# A minibinder against a TonB C-terminal domain protein

The target is a TonB C-terminal domain-containing protein from Bacteroidota. Its site consists of a β-strand running from A81 to D87, neighboring strand residues D71 and R121, a helical face from N93 to N105, and lysine-rich loops.

Target sequence: MNIKNFTKVFLIFSIMLVSFNSFSQKKQILTEEEQVQEEVGKEIETAFKSEAFLKKMSKKFPTIKGYVVTDISVVQNGKIATFFKVDSDIKDNDFFEFLSDYLLNYKFNFKLPKQQKYKIRQTIEI

Starting binder, 66 residues: EKKVVYLELEEKTEEEVAEYVFKRAENLRKKGYKNIRFIVNVKSDGKEKEYEIWFRDDDDDDYYDN

A model of the two together, with the target as the first chain:
Amino acid sequence: MNIKNFTKVFLIFSIMLVSFNSFSQKKQILTEEEQVQEEVGKEIETAFKSEAFLKKMSKKFPTIKGYVVTDISVVQNGKIATFFKVDSDIKDNDFFEFLSDYLLNYKFNFKLPKQQKYKIRQTIEI
Amino acid sequence: EKKVVYLELEEKTEEEVAEYVFKRAENLRKKGYKNIRFIVNVKSDGKEKEYEIWFRDDDDDDYYDN
Repeated sequence: MNIKNFTKVFLIFSIMLVSFNSFSQKKQILTEEEQVQEEVGKEIETAFKSEAFLKKMSKKFPTIKGYVVTDISVVQNGKIATFFKVDSDIKDNDFFEFLSDYLLNYKFNFKLPKQQKYKIRQTIEI
Repeated sequence: EKKVVYLELEEKTEEEVAEYVFKRAENLRKKGYKNIRFIVNVKSDGKEKEYEIWFRDDDDDDYYDN
């Protein structure tokens, strides 16, 4: 085996590995409102059914149950810029402080075109 | 820093409340507030309804530095 050839193959292989890391993990850009509404609904439902969320709820708010009707503004970086509590049968201020922080720090698995925003109504069961 | 605004309104629909609050929030953002919460009580037809709206600065953007 020629050491010069092995060194060249190793160098090329290393360059390809770096390139693969550079190309991975891009989020999809959603361009249609119906796609965004569907994906938001899916991700919100998954988040509020997650073990991590339910564990925190059982520790901090073990008796909180009810509904929350909200309008959220989803912006181009896949974040929520506005949380509008439209209606709820829950009356706990500390819970809504927690919920607002949770949603306003949530990051969706998609992005929007530049300068695109969507207002999306969700009903969340707690 | 966080800014909390309390409003007492009469005979406003949900859409009218949102429009009014969004205008007020824009002015507060221009004054440098990055986190704004509105607590709005609306009296209509002898009923009261409370709305809450949180605004957070969205200048954390991977898209804008191109």

The binder's third strand pairs with the target's strand, as E52, W54 and R56 make backbone hydrogen bonds to target K85, F83 and A81. Below, residues numbered up to 66 are the binder's, and higher numbers are the target's.

All structures and binding outcomes here are computer predictions, not measurements. Each mutant is built from and compared with the reference, the best design up to that point.

## The pairing strand and the tail

W54→F with Y63→W has a binding outlook that is likely neutral, so the reference stays. On the third strand, F54 keeps the backbone bond and the contacts with target F83, F96 and S100, but cannot make tryptophan's hydrogen bond to S100. This suggests that aromatic packing matters more here than that bond. In the tail, residue 63 moves from target Q76 to K111.

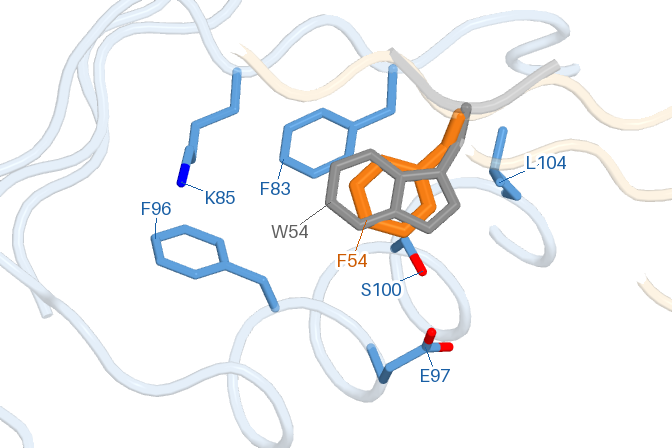
W54→F near target F83, F96 and S100, with the old side chain in gray, the new one in orange and target residues in blue. Throughout, dashed lines are the polar contacts of just the one model drawn; the discussion ignores those that don't recur across predictions.

The N27→K, Y63→W mutant is predicted to bind less tightly than the reference and is set aside. Helix position 27 has no lasting target contact before or after, while W63 keeps tyrosine's contact with target Q76 and adds K114. The contacts do not explain the decline.

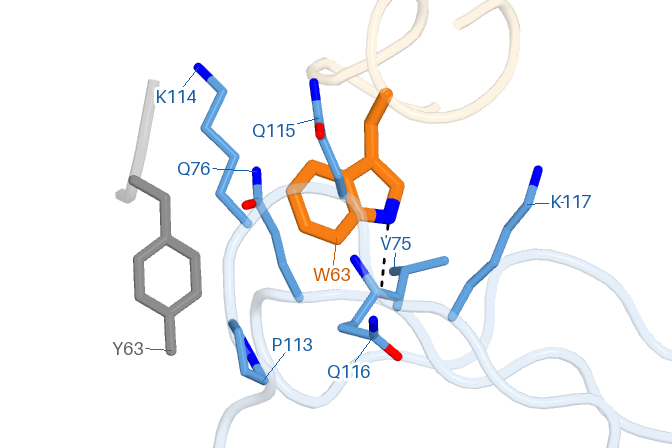
Y63→W near target Q76 and K114, with the old binder overlaid on the new pose.

With E52→M and Y63→W, predicted binding is enhanced, and this mutant becomes the reference. M52 keeps the backbone bond and packing with target K85, trading a salt bridge for contact with F96 on the target helix. Binder E50 now pairs with K85 instead, while binder K49 and R56 lose their salt bridges to D87 and D101. W63 makes no persistent contact, so the flexible, nonpolar methionine is the likelier source of the gain, though it is not tested alone.

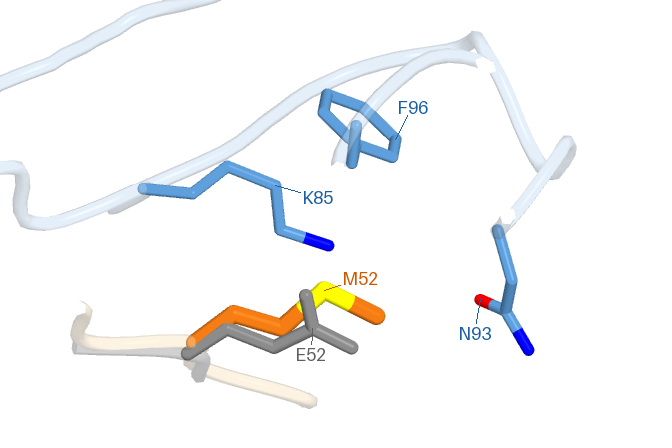
E52→M beside target K85, N93 and F96.

For binding to the target, D60→T with W63→F is predicted to be neutral, and neither change is kept. T60 gives up the tail's salt bridge to target K79, and F63 only grazes V75 and Q76. An exposed ion pair on a loop may be worth little, since water competes for both charges.

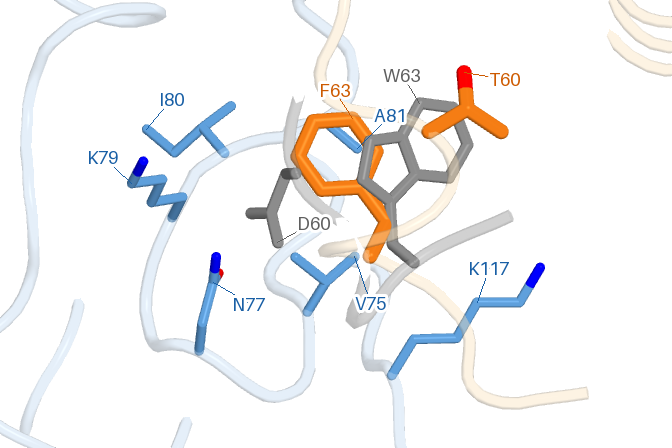
W63→F and D60→T near target V75, N77 and K79.

## Around the target's strand

A18→D with D65→E has a strongly negative predicted outlook and is dropped. In the reference, A18 on the binder helix rests against target F84, while tail residue D65 has no regular partner. The mutant yields no reliable bound arrangement, so its contacts cannot be read. A plausible cause is the cost of burying a carboxylate against an aromatic ring.

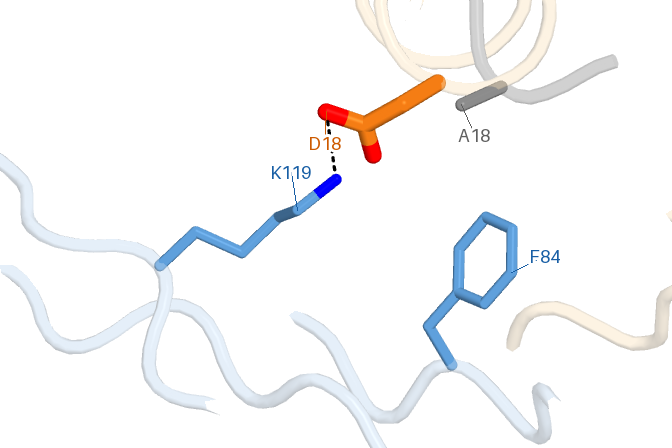
A18→D beside target F84 and K119.

The M52→D, W54→Y mutant is expected to bind far less tightly than the reference, which stands. Both residues keep their backbone bonds, but both lose target F96, and Y54 also lacks the hydrogen bond to S100. The binder's E50 salt bridge to K85 disappears too. Phenylalanine at 54 held on to F96 without the S100 bond, so leaving F96 uncovered is the more convincing explanation.

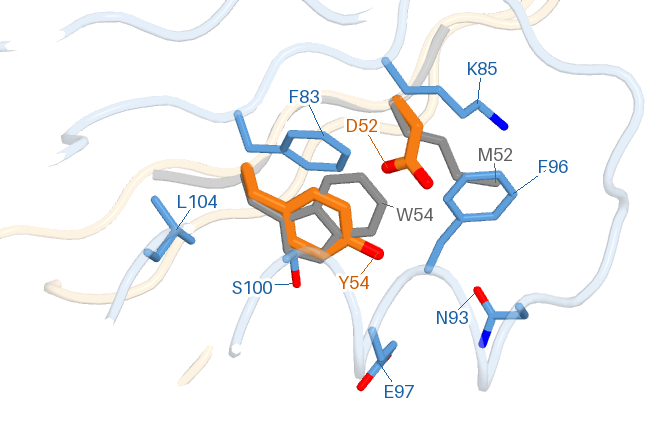
W54→Y and M52→D near target F83, K85, F96 and S100.

With Y51→I and I53→D, predicted binding is sharply diminished, and the mutant is discarded. In the reference these strand residues share a face, with Y51 covering target F84 and V86 and I53 meeting F84. The mutant cannot be placed on the target with confidence. Removing a broad ring and adding a charge probably spoils this hydrophobic cluster.

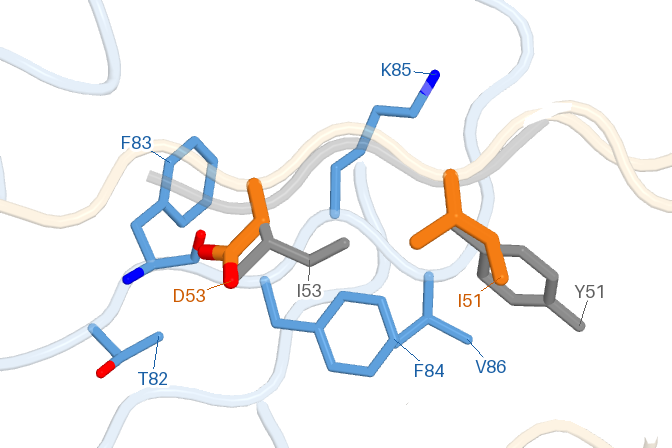
I53→D and Y51→I near target F84 and V86, with the mutant overlaid on the earlier design's pose.

For target binding, E11→N with W63→Y is computed to be neutral, leaving the reference unchanged. Loop position 11 stays clear of the target. The restored Y63 touches target N77, and binder D65 reaches K114, without evident benefit. That tyrosine does as well as tryptophan here supports M52 as the source of the earlier gain.

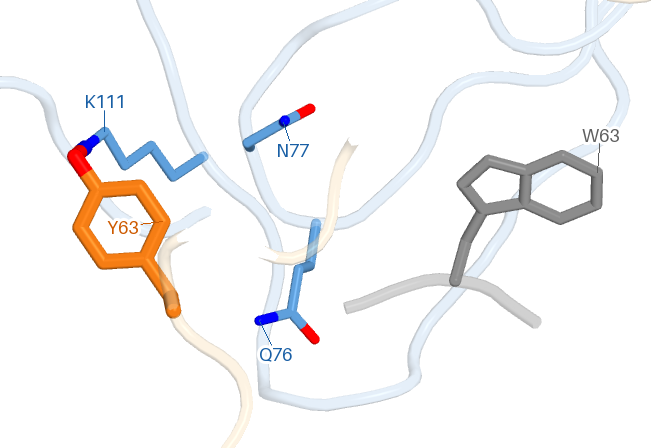
W63→Y near target Q76, N77 and K111, with the old binder overlaid on the new pose.

The binding outlook for I53→T with D60→L is likely very negative, and the pair is not retained. T53 still meets target F84, although binder E14 no longer does, and L60 loses the K79 salt bridge. That bridge was dispensable with T60, so suspicion falls on the hydroxyl introduced beside F84. An effect of leucine in the tail cannot be excluded.

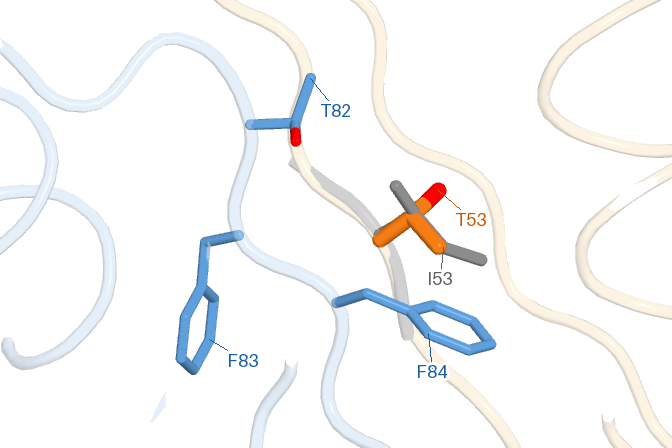
I53→T beside target T82, F83 and F84.

The E14→R, Y51→L mutant is predicted to bind much more weakly than the reference and goes no further. In the reference, helix residue E14 lies against target F84 and V86 and forms a salt bridge with R121, despite the nearby negative charge of D71. No dependable complex emerges for the mutant. Arginine would be expected to repel R121, and leucine offers F84 and V86 less surface than tyrosine, so either change could be responsible.

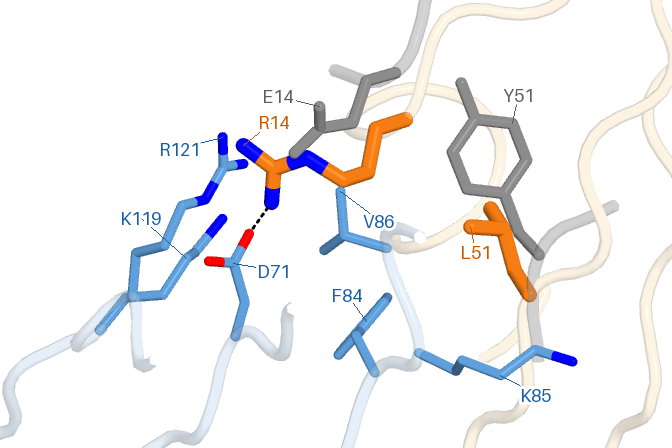
E14→R and Y51→L near target D71, F84, V86 and R121.

With R37→L and I53→V, modelled binding is enhanced, and both changes enter the reference. On the second strand, L37 abandons the salt bridge to target E97 and only brushes that residue. V53 keeps the contact with F84. The binder shifts, bringing W54 against target L104 and restoring the K49 salt bridge to D87, while E14 leaves F84. The gain may come from this reseating. Valine is close to threonine in shape, which suggests that position 53 accepts a smaller side chain if it stays nonpolar.

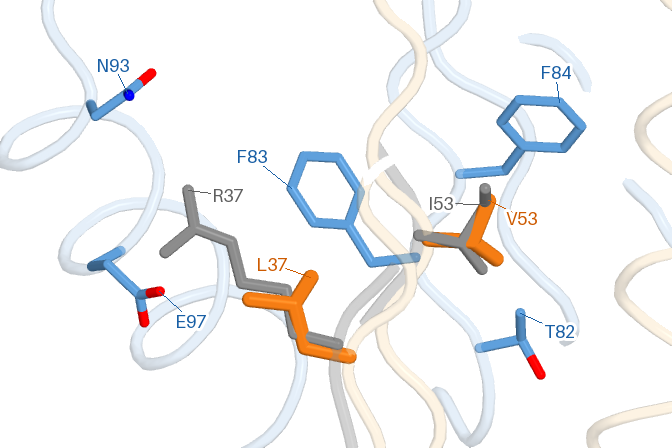
I53→V and R37→L near target F84, N93 and E97.

For binding, A18→G with R56→A is expected to be neutral, and the reference is kept. G18 has only a faint contact with target F84. A56 retains the backbone bond to A81 and lies against A81 and L104, though binder W54 loses L104. Position 56 seems to contribute mainly through its backbone, and position 18 appears to tolerate shrinking.

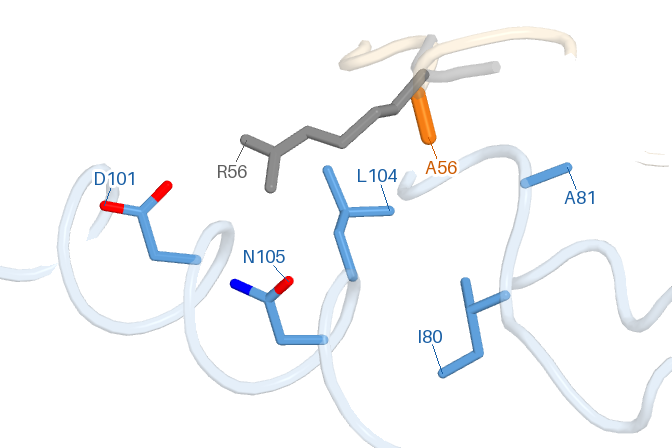
R56→A beside target A81, D101 and L104.

## Charged positions around the rim

E48→I with D58→S has a likely neutral binding outlook and is not carried forward. Strand position 48 has no stable target contact with either side chain. In the tail, D58 has none either, and S58 just skims target N77. Removing these unpaired charges appears to matter little.

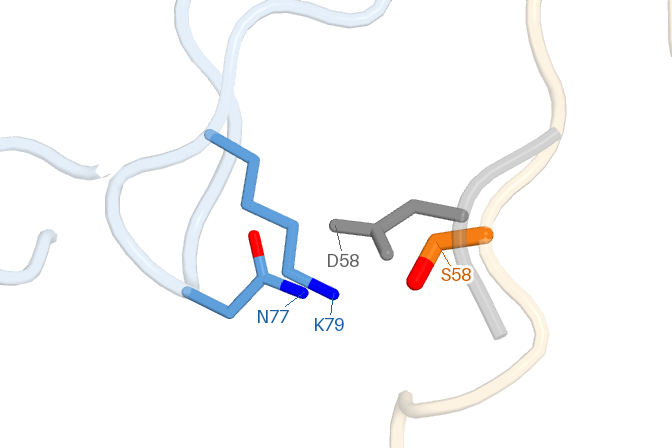
D58→S near target N77 and K79.

The E14→I, D58→T mutant is predicted to bind far less tightly than the reference and is rejected. I14 contacts target F84 as well as V86 and removes the like charge near D71, but forfeits the R121 salt bridge. Binder E50 also loses its bridge to K85. T58 makes only glancing contact with N77 and A81, and serine was tolerated there. The likeliest reading is that added hydrophobic contact cannot replace the pairing with R121.

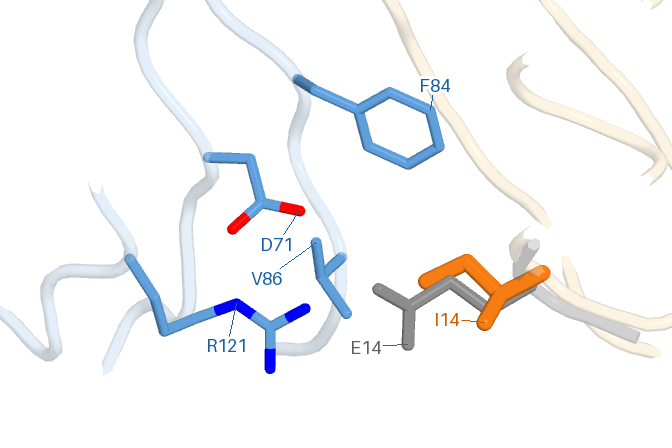
E14→I among target D71, F84, V86 and R121.

With K2→S and D61→F, predicted binding is diminished, so the reference holds. Near the N-terminus, S2 loses the salt bridge to target E97. In the tail, F61 settles against V75 and A81, where aspartate had no consistent contact. The new packing may fail to offset the lost bridge, especially as binder residue 37 no longer pairs with E97.

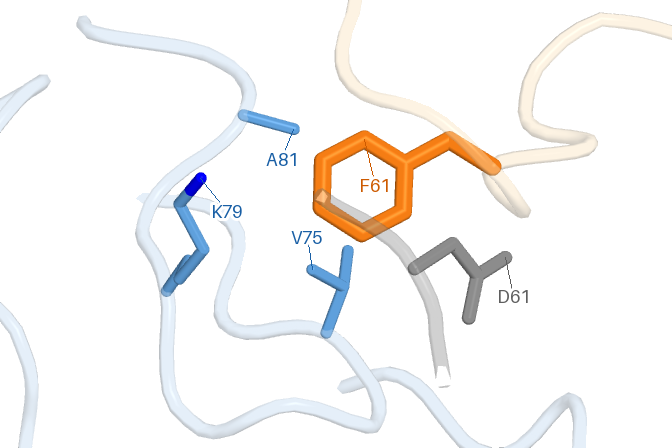
D61→F near target V75, K79 and A81, with the old binder overlaid on the new pose.

For binding to the target, K2→R with E50→Q is predicted to be beneficial, and this mutant is the new reference. R2 keeps the salt bridge to target E97. On the third strand, Q50 gives up the bridge to K85 and lightly touches K85 and N93. Arginine's broad charged group may hold E97 better, but the contacts show no clear gain, and neither change can be credited alone.

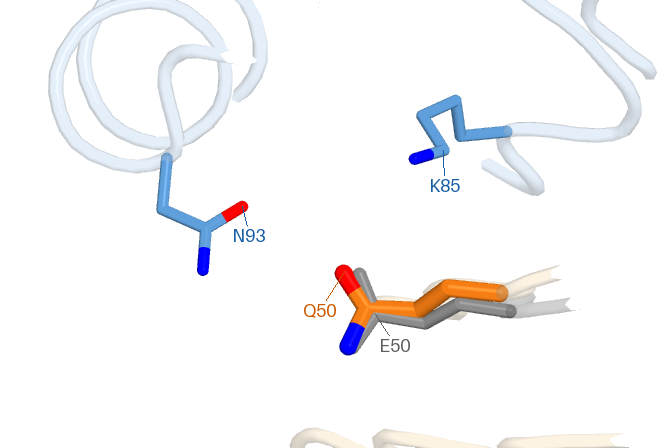
E50→Q beside target K85 and N93.

## The binder helix and its neighbors

The predicted outlook for E14→K with F22→Y is strongly negative, and neither change is adopted. K14 still touches target V86 but cannot pair with R121. Further along the helix, residue 22 moves from target T82 to K119, and binder M52 loses F96. Arginine, isoleucine and lysine at 14 have each accompanied a large decline. Although each came with a second change, together they imply that pairing with R121 outweighs repulsion from D71.

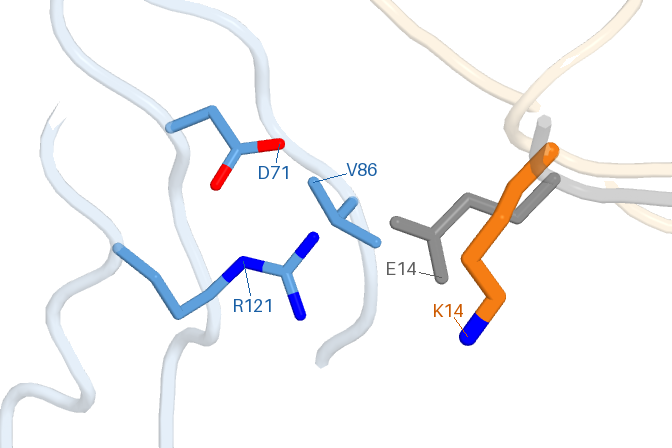
E14→K among target D71, V86 and R121.

The A18→M, K49→N mutant is expected to bind far less tightly than the reference and is left behind. M18 extends past target F84 to D71 and K119, and the binder shifts. N49 loses lysine's salt bridge to D87 and its hydrogen bond to the V86 backbone. Methionine may wedge the helix away from a spot that suits alanine or glycine, but losing the lysine's grip could equally explain the result.

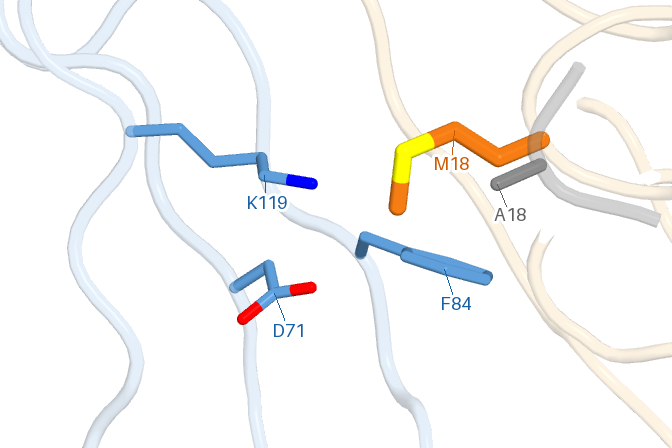
A18→M near target D71, F84 and K119.

## The whole interface

The best design is the reference established by K2→R and E50→Q, which also carries R37→L, E52→M, I53→V and Y63→W. It is predicted to bind far better than the starting binder, with a confidently modelled interface.

Final sequence: ERKVVYLELEEKTEEEVAEYVFKRAENLRKKGYKNILFIVNVKSDGKEKQYMVWFRDDDDDDWYDN

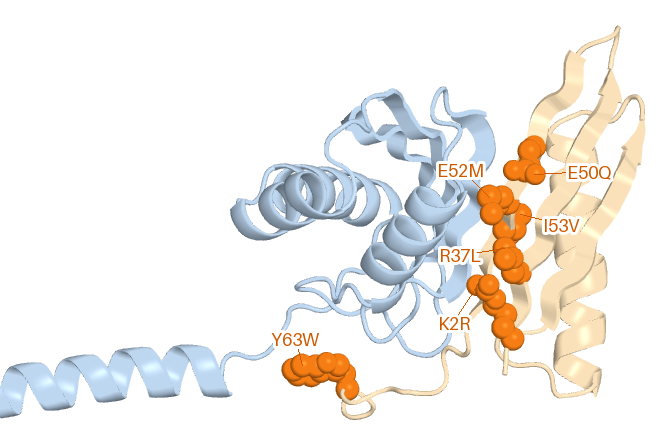
The final complex, with the target in pale blue, the binder in pale orange and side chains that differ from the start as orange spheres.

The predictions favor a binder strand paired with target A81, F83 and K85, with hydrophobic side chains on both faces. Toward the target helix, they favor methionine at 52 and tryptophan or phenylalanine at 54, both reaching F96. Toward target F84 and V86, they favor tyrosine at 51, valine or isoleucine at 53 and a very small residue at 18. Binder F22 and F55 cover target T82, though their importance is less well tested.

Around this core, the favored charges are glutamate at 14 for target R121, arginine or lysine at 2 for E97, and probably lysine at 49 for D87. The side chain at 56 and tail positions 58, 60 and 63 look more forgiving, even where they form salt bridges.

Because every mutant pairs two changes, these preferences remain inferences. They argue against putting polar or charged groups at 18 or 53, adding bulk at 18, removing the ring at 51 or the acid at 14, and leaving target F96 uncovered.